# Designing a minibinder for a nuclear transport factor 2 family protein

The target is a nuclear transport factor 2 family protein from Rhodobacterales.

Target sequence: MSEFAAIETVLWDYLDGLYEGDADRLAGIFLPDANLYAVNDEGAATVLPRDTWLDVVRGRTSSKDSGNPSTNQVVWIDVTGTTAVARVLCSFPPNGFTDTLCLLKMAEGWKIIAKTYHVSPV

Starting binder sequence: GKRKKKVVIRSSNMVNLISPEVLDSDGDGYELLYVKEFNVYFVVDPDGKVYITSDDKLAVLMYENLKDGSAEVEETDDPKTVILTLEED

Co-folded model of the target and the binder:
């Protein structure tokens, strides 16, 4: 399996896990110390730890359970040695997300260590 | 009498919240929050415990019951999942 194919499998675990609200699947592909970053309405950088984000995913009604169609896309993947970055598009109505994911190749496979994201209305 | 409703609720400890809108607070540490980027409601207690739901009517019911002491909280095998018994009119 090429590195691109291995990373794409992780990206679809991410996209499908989000769509289904499968926090355990997401926990398997994010490193424990991973964070999610954005810029808030006041222009300040925000940090959301992985485990807090997983609690949100578990506690909310997923897009699948809400009956929303899946509109997820993998846009591009760039690999350098044991590091990679990827762009994906997903939705959680009324919001759309443009995600940039940073990945590391660990002994057990590729894992996400950081996500930056931009929220847009859909 | 009042009717009782049991719900299974994901809980969390209070950590960095991103752009929450405070819908109501009681001055004693109870808050009802909306997190628009994730389209989710949080009810926060004075100890910083967070109760999570997508259901706006349930969020309000949990908030009212927790702040007035009517909610019965039952722990489960999962430390991040509780069962709430709530009173509704």
């Amino acid at each position: 399996m090429s590195e691109f194919a291995a990373i794409e499998t992780v990206l679809w675990d991410y996209l499908d896990g989000l769509y289904e609200g499968d926090a355990d699947r997401l926990a398997g592909i994010f490193l424990p110390d991973a964070n999610l970053y954005a810029v808030n309405d006041e222009g300040a950088a925000t940090v959301l730890p992985r485990d807090t984000w997983l609690d949100v995913v578990r506690g909310r009604t997923s897009s699948k359970d809400s009956g929303n169609p899946s509109t997820n896309q993998v846009v591009w993947i760039d690999v350098t040695g044991t590091t990679a970055v990827a762009r994906v598009l997903c939705s959680f109505p009324p919001n759309g997300f443009t995600d940039t994911l940073c990945l590391l190749k660990m002994a057990e496979g590729w894992k996400i260590i950081a996500k930056t994201y931009h929220v847009s209305p859909v | 009498g009042k009717r009782k409703k049991k719900v299974v609720i994901r809980s969390s400890n209070m950590v960095n919240l991103i752009s929450p809108e405070v819908l109501d607070s009681d001055g004693d540490g109870y808050e009802l929050l909306y997190v628009k980027e994730f389209n989710v409601y949080f009810v926060v207690d004075p100890d910083g415990k967070v109760y999570i739901t997508s259901d706006d009517k349930l969020a309000v019911l949990m908030y009212e019951n927790l702040k007035d002491g009517s909610a019965e909280v039952e722990e489960t095998d999962d430390p991040k999942t509780v069962i709430l018994t709530l009173e509704e009119d």

All structures and outcomes here are computed predictions, untested by experiment.

## Variant 1

Do the binder mutations p.Asn39Leu and p.Ile52Arg do anything to binding? Yes, they are predicted to weaken it greatly, so the starting binder stays the best design so far.

No reliable complex emerges. Originally, the binder's Asn39 rests against target Phe92 and Pro94 and hydrogen-bonds to the backbone of target Pro93, while its Ile52 lies on target helix residues Asp55 and Gly59. Leucine cannot make that bond, and arginine may suit the helix surface poorly.

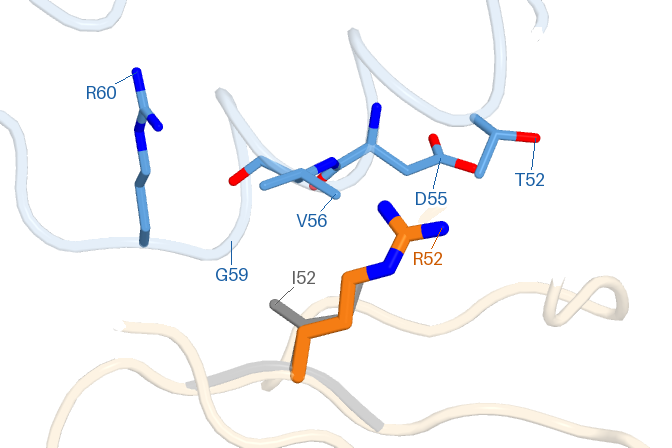
Binder p.Ile52Arg, laid onto the earlier pose near target Asp55 and Gly59, with the old side chain gray, the new one orange and target residues blue. Dashes in these pictures mark polar contacts in a single prediction; the text goes by what most predictions agree on, which may be fewer bonds.

## Variant 2

Should p.Asn39Gln with p.Ser54Asn be considered a gain-of-binding variant? No, it is predicted to lose much of its binding.

The binder's loop residue Ser54 normally touches target Arg60 and Thr61, hydrogen-bonding to the latter's backbone. Both replacements are polar but longer, which might misplace their bonding groups. The modelled pose is too uncertain to tell.

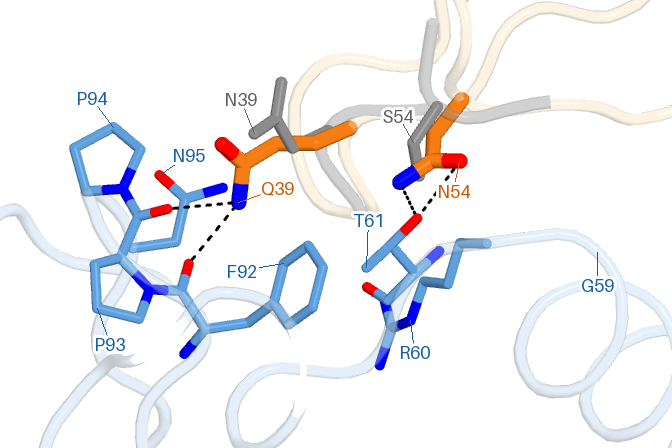
Binder p.Asn39Gln and p.Ser54Asn near target Arg60, Thr61, Phe92 and Pro93.

## Variant 3

What do p.Arg10Asn and p.Glu37Asp do to complex formation? They are predicted to leave it about unaffected, and are not kept.

On the binder's first strand, Asn10 removes a positive charge beside target Arg58 but loses arginine's contact with target Asp55, perhaps an even trade. The binder's Asp37 preserves glutamate's charge, its backbone hydrogen bond to target Asn95 and its contact with target Val119.

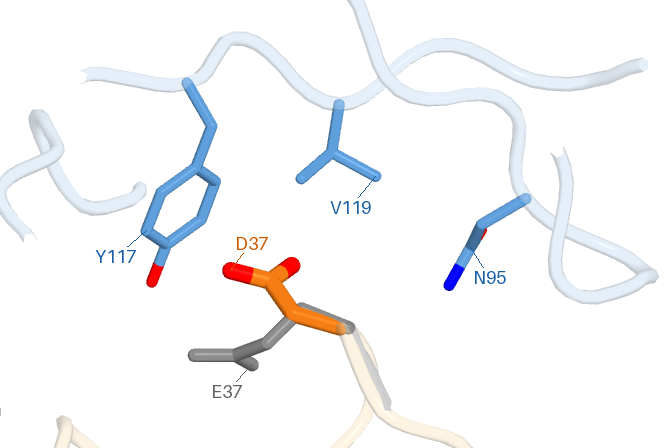
Binder p.Glu37Asp with target Asn95, Tyr117 and Val119.

## Variant 4

Would p.Arg10Leu with p.Phe38Ser make a stronger or a weaker candidate? Far weaker, the prediction suggests.

The binder finds no dependable placement. Its loop residue Phe38 had covered target Leu48, Val56 and Phe97, a hydrophobic patch that small, polar serine would probably leave unfilled. The mutation at position 10 may also contribute.

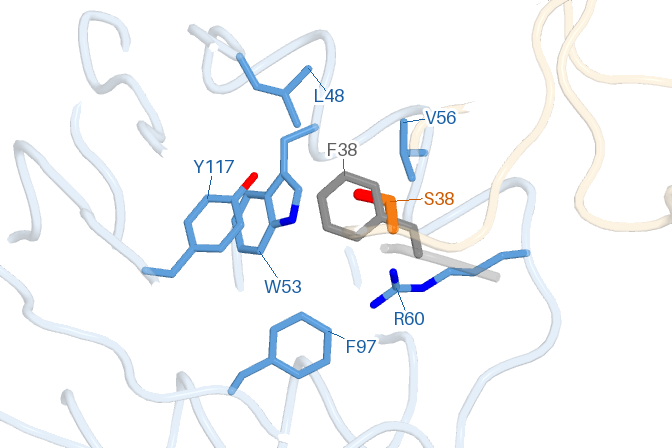
Binder p.Phe38Ser with target Leu48, Val56 and Phe97.

## Variant 5

Is predicted binding lower or higher after p.Ile18Trp and p.Glu37Met? Lower.

The binder's Trp18, in a loop, touches target Thr46 and Leu48 just as isoleucine did, so its bulk reaches nothing new. Its Met37 retains the earlier contacts and adds target Tyr117, while its Val15 leaves target Thr52. Losing that contact or the acidic side chain could matter.

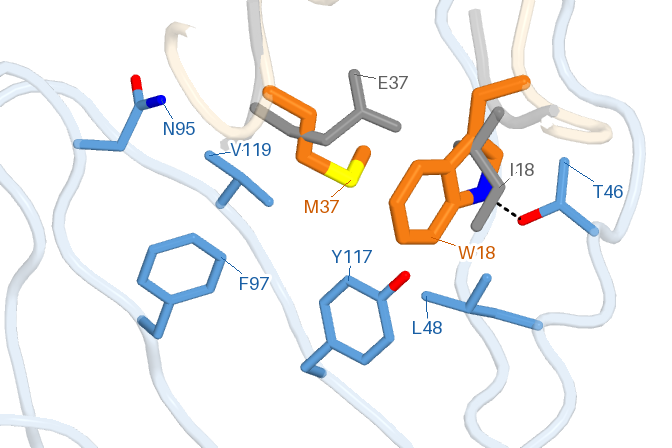
Binder p.Ile18Trp and p.Glu37Met with target Thr46, Leu48, Tyr117 and Val119.

## Variant 6

Do p.Arg10Glu and p.Ser54Asn favour binding or disfavour it? They are predicted to disfavour it.

Glutamate at binder position 10 could attract target Arg58 but also repel target Asp55. Asparagine at binder position 54 again accompanies an unreliable pose, which casts suspicion on it without isolating it.

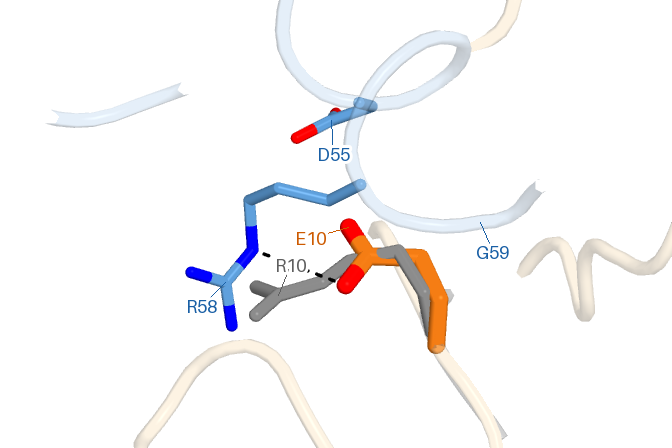
Binder p.Arg10Glu with target Asp55, Arg58 and Gly59.

## Variant 7

Do p.Ser54Thr and p.Lys80Arg affect binding at all? Yes, they are predicted to weaken it sharply.

Both are conservative, yet no convincing complex forms. Threonine's extra methyl may fit badly beside target Arg60 and Thr61. Arginine keeps the charge of the binder's loop residue Lys80, but may not reproduce the geometry of its salt bridge to target Asp55.

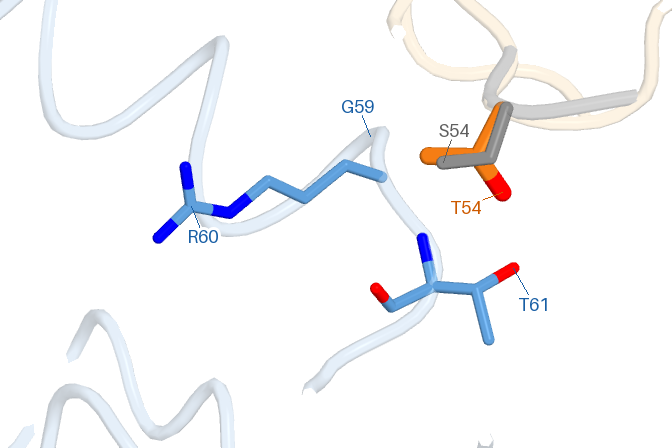
Binder p.Ser54Thr, laid onto the earlier pose beside target Arg60 and Thr61.

## Variant 8

Does p.Ser19Asn with p.Phe42Leu count as a gain-of-binding variant? No, predicted binding is neutral, and neither mutation is kept.

Binder loop position 19 only grazes the target near its Asn40, before and after. On the binder's fourth strand, Leu42 gives up phenylalanine's contact with target Val56, while binder Glu37 picks up target Tyr117. Both mutated positions seem peripheral.

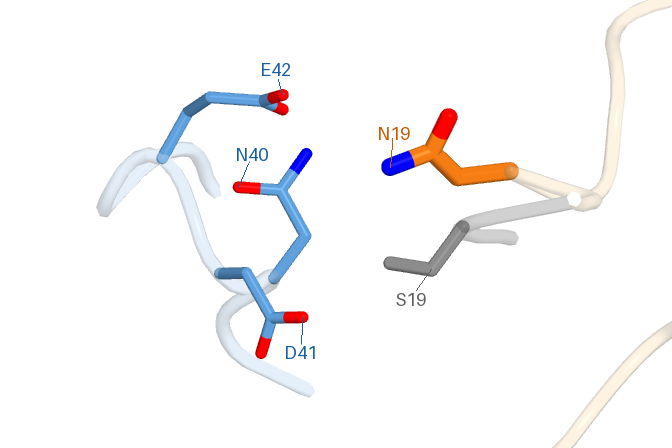
Binder p.Ser19Asn with target Asn40, Asp41 and Glu42.

## Variant 9

How do p.Ser12Thr and p.Phe38Asn affect complex formation? It is predicted to be strongly disfavoured.

The model cannot place this binder with confidence. Threonine retains the hydroxyl with which binder Ser12 bonds to target Asp55, but adds a branch. The likelier problem is polar asparagine facing the target's hydrophobic patch, though the two mutations are not separated.

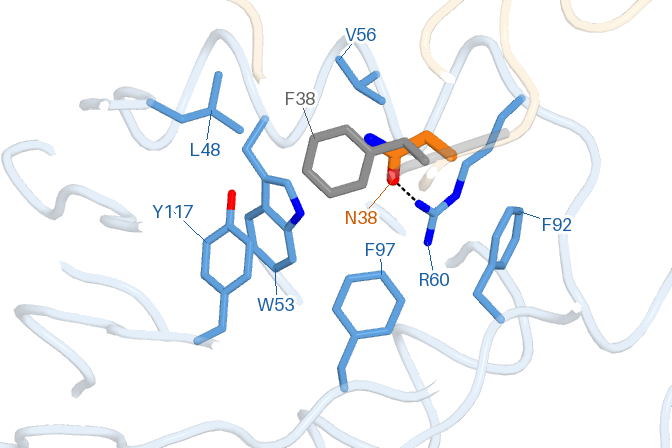
Binder p.Phe38Asn with target Leu48, Trp53, Val56 and Phe97.

## Variant 10

Is the variant with p.Phe38Met and p.Val40Asn a stronger or a weaker candidate? Much weaker, by prediction.

Again the pose is uncertain. Methionine is hydrophobic but lacks the flat ring of binder Phe38. Asparagine, meanwhile, replaces the nonpolar surface that binder Val40 sets against target Arg60. Either loss could loosen the fit.

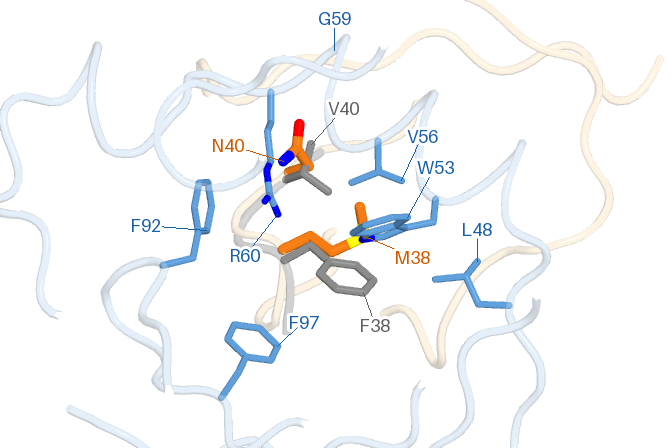
Binder p.Phe38Met and p.Val40Asn, laid onto the earlier pose near target Leu48, Val56 and Arg60.

## Variant 11

Is binding expected to be lower or higher after p.Glu37Gln and p.Ile52Val? Far lower.

Glutamine removes a charge near target Asn95 and Val119, and valine trims a carbon from the side chain lying on target Asp55 and Gly59. The old contacts do not explain why such modest mutations leave no trustworthy pose.

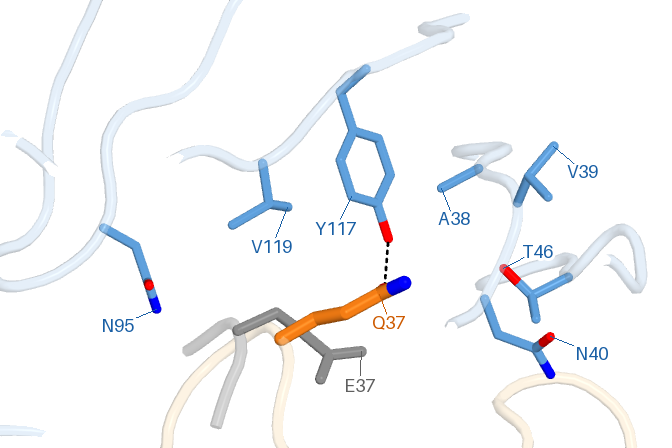
Binder p.Glu37Gln with target Asn95, Tyr117 and Val119.

## Variant 12

Do p.Phe38Glu and p.Ile52Phe favour or disfavour binding? They are predicted to disfavour it heavily.

No well-defined complex results. Burying glutamate against target Leu48, Val56 and Phe97 would be costly, and a ring at binder position 52 may fit the helix less well than isoleucine does.

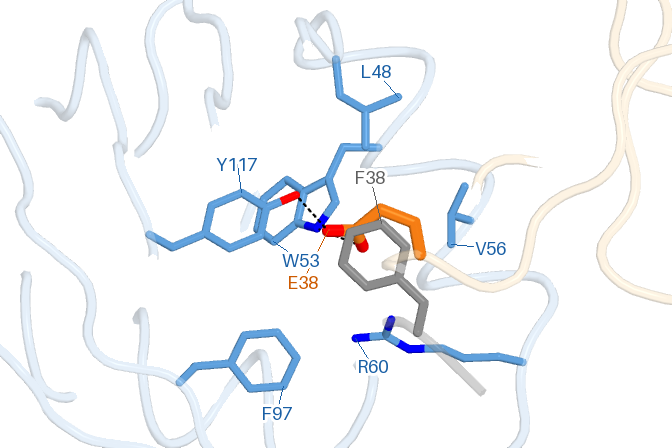
Binder p.Phe38Glu with target Leu48, Val56 and Phe97.

## Variant 13

Do p.Asn39Gly and p.Ser54Asp do anything to binding? Not really, they are predicted to be neutral, and are not carried forward.

The binder's Gly39 loses asparagine's hold on target Phe92, Pro93 and Pro94. Its Asp54, however, keeps the backbone bond to target Thr61, bonds to that side chain too, and sits against positively charged target Arg60. Binder Phe38 also gains a backbone hydrogen bond to that arginine. These gains may offset the loss.

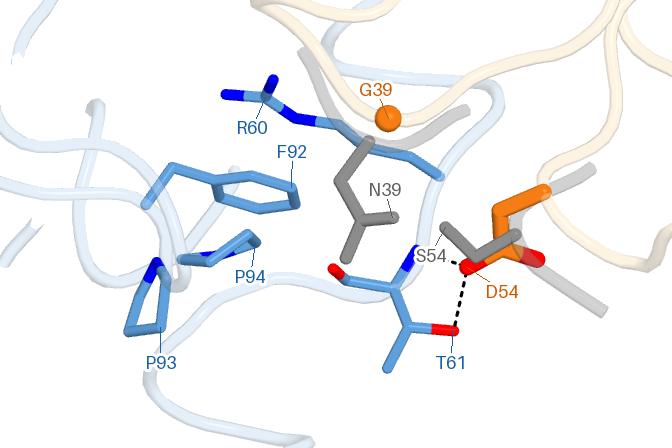
Binder p.Asn39Gly and p.Ser54Asp with target Arg60, Thr61, Phe92 and Pro94.

## Variant 14

Should p.Ile9Tyr with p.Ile18Phe be considered a gain-of-binding variant? Yes, it shows a large predicted gain and becomes the best design so far.

The binder's Phe18 trades target Thr46 for Thr52 and Val56 while keeping Leu48, so this ring reaches helix residues that isoleucine and tryptophan did not. Its Tyr9, like the isoleucine before it, makes no lasting contact. However, binder Val8 takes over target Arg58 and Gly59 from binder Arg10, ending a close approach of like charges. Both better packing and this rearrangement plausibly help.

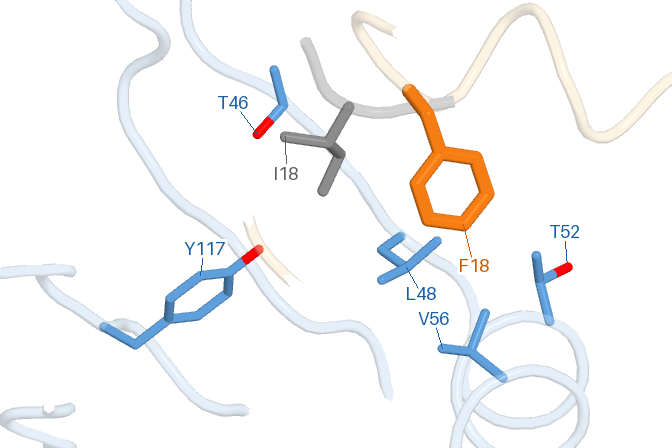
Binder p.Ile18Phe with target Thr46, Leu48, Thr52 and Val56.

## Variant 15

What is the outcome of p.Glu37Met and p.Thr81Ile for complex formation? It is predicted to be disfavoured relative to variant 14, which stays the best design so far.

The binder's Glu37 now hydrogen-bonds to target Tyr117, and methionine keeps the packing but loses this bond. Binder position 81 stays clear of the target with either residue. The first strand also rearranges, costing binder Arg10 a salt bridge to target Asp55. The lost polar contacts may explain the decline.

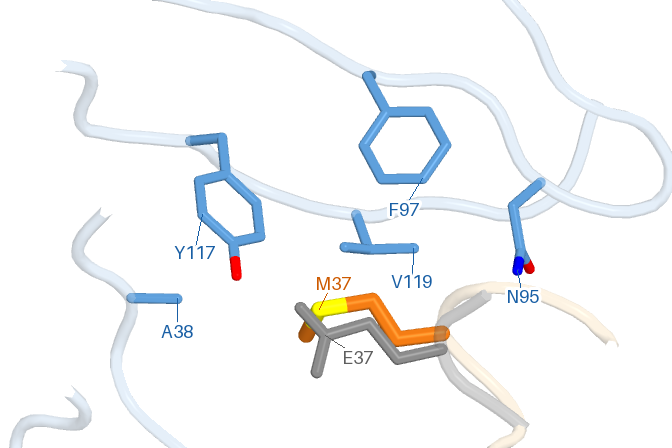
Binder p.Glu37Met with target Asn95, Tyr117 and Val119.

## Variant 16

Would p.Tyr9Lys with p.Ser11Ala make a stronger or a weaker candidate? Stronger, the prediction suggests, and it becomes the best design so far, retaining Phe18.

Neither old residue held steady contact with the target. Now binder Lys9 lies along target Arg58 and Gly59 in place of binder Val8, and binder Ala11 rests on target Asp55. The strand may sit better against the helix, even though binder Arg10 loses its salt bridge. Lysine's contribution would presumably be packing, since it shares arginine's charge.

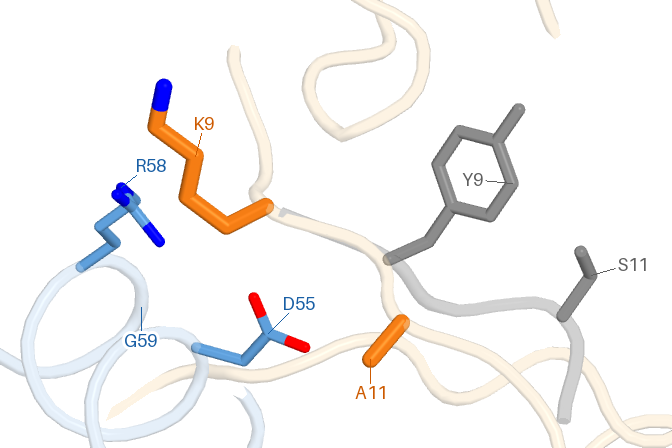
Binder p.Tyr9Lys and p.Ser11Ala with target Asp55, Arg58 and Gly59, the old binder laid onto the new pose.

## Variant 17

Is predicted binding lower or higher after p.Phe18Ile and p.Asn39Gly? Much lower than for variant 16.

The binder's Ile18 reaches only target Leu48, giving up Thr52 and Val56. Its Gly39 merely brushes target Phe92, and its Phe38 leaves target Trp53 while gaining other contacts. The result fits an important role for the ring at position 18, but glycine may also cost more here, without the Asp54 that accompanied it earlier.

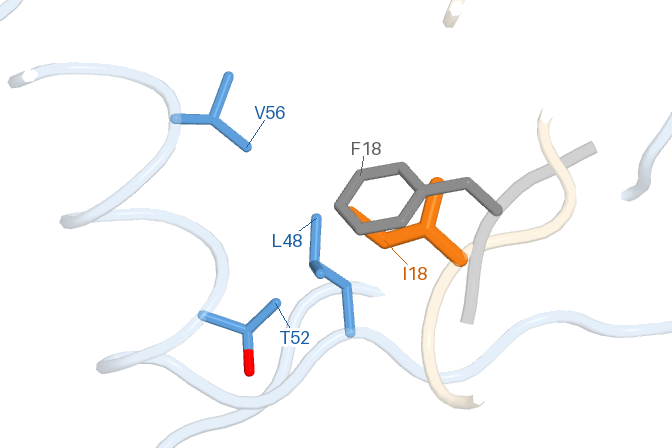
Binder p.Phe18Ile with target Leu48, Thr52 and Val56.

## Variant 18

Do p.Lys9Leu and p.Asn39Phe favour binding or disfavour it? They are predicted to disfavour it strongly.

The pose becomes unreliable. Leucine is shorter than the lysine lying on target Arg58 and Gly59. Phenylalanine cannot hydrogen-bond to target Pro93 and, like leucine and glutamine at binder position 39, may be too large there.

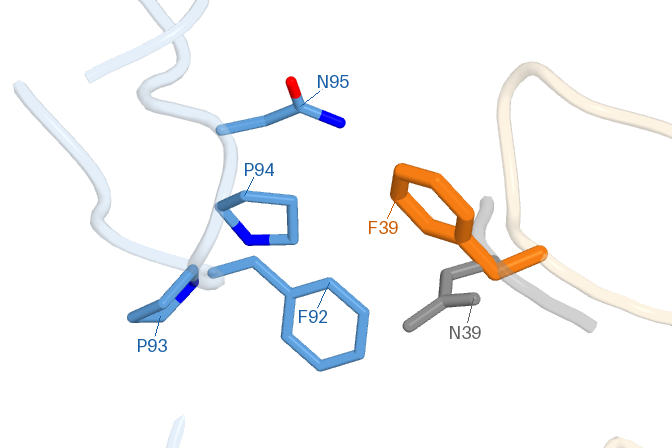
Binder p.Asn39Phe with target Phe92, Pro93 and Pro94.

## Variant 19

Do p.Glu37Asn and p.Ile52Gln change binding at all? Yes, they are predicted to weaken it greatly.

The binder's Asn37 keeps the backbone bond to target Asn95 but loses glutamate's bond to target Tyr117. Its Gln52 swaps packing on target Asp55 for a hydrogen bond to that residue's backbone. Binder Lys9, Ala11 and Leu17 also lose helix contacts, suggesting a looser fit that the new bonds do not repay.

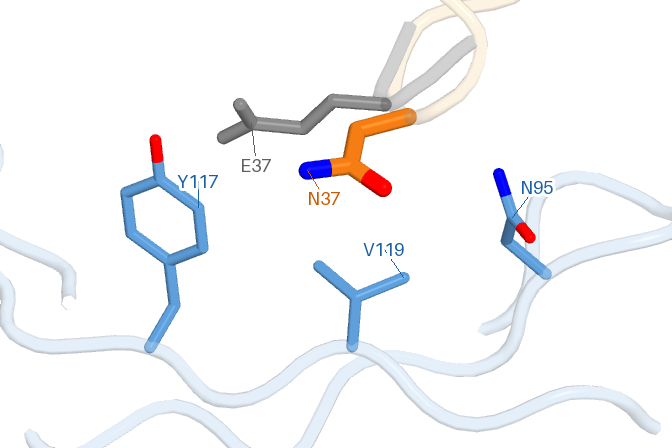
Binder p.Glu37Asn with target Asn95, Tyr117 and Val119.

## The final design

Variant 16 is the best overall, with a confidently modelled interface and far better predicted binding than the start. It carries p.Ile9Lys, p.Ser11Ala and p.Ile18Phe.

Final binder sequence: GKRKKKVVKRASNMVNLFSPEVLDSDGDGYELLYVKEFNVYFVVDPDGKVYITSDDKLAVLMYENLKDGSAEVEETDDPKTVILTLEED

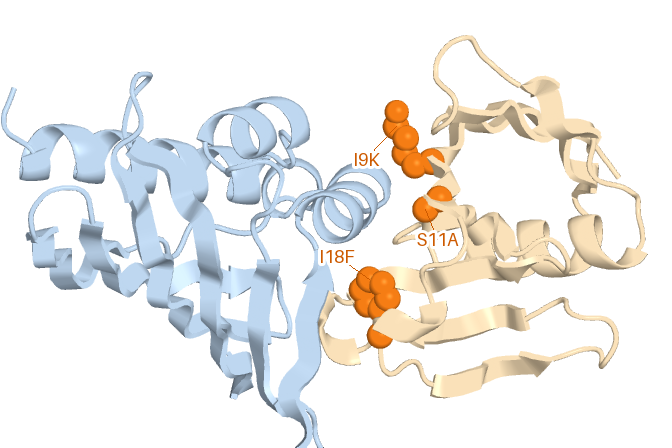
The final complex, with the target pale blue, the binder pale orange and side chains that differ from the start as orange spheres.

## What this target wants

The predictions favour phenylalanines at binder positions 18 and 38, covering target Leu48, Thr52, Trp53 and Val56. Along the target helix, they favour binder Lys9 on Arg58 and Gly59, a small Ala11 on Asp55, Ile52 on Asp55 and Gly59, and Lys80 in a salt bridge with Asp55.

Around that core, they favour an acidic residue at binder position 37 near target Tyr117, Asn39 against the target's Phe92 to Pro94 segment, Val40 on target Arg60, and serine or possibly aspartate at position 54 beside target Thr61.

They argue against replacing binder Phe38 or Ile52, returning to isoleucine at 18, removing the charge at 37, enlarging 39, or placing asparagine or threonine at 54. Because every variant pairs two mutations, each of these preferences remains an inference.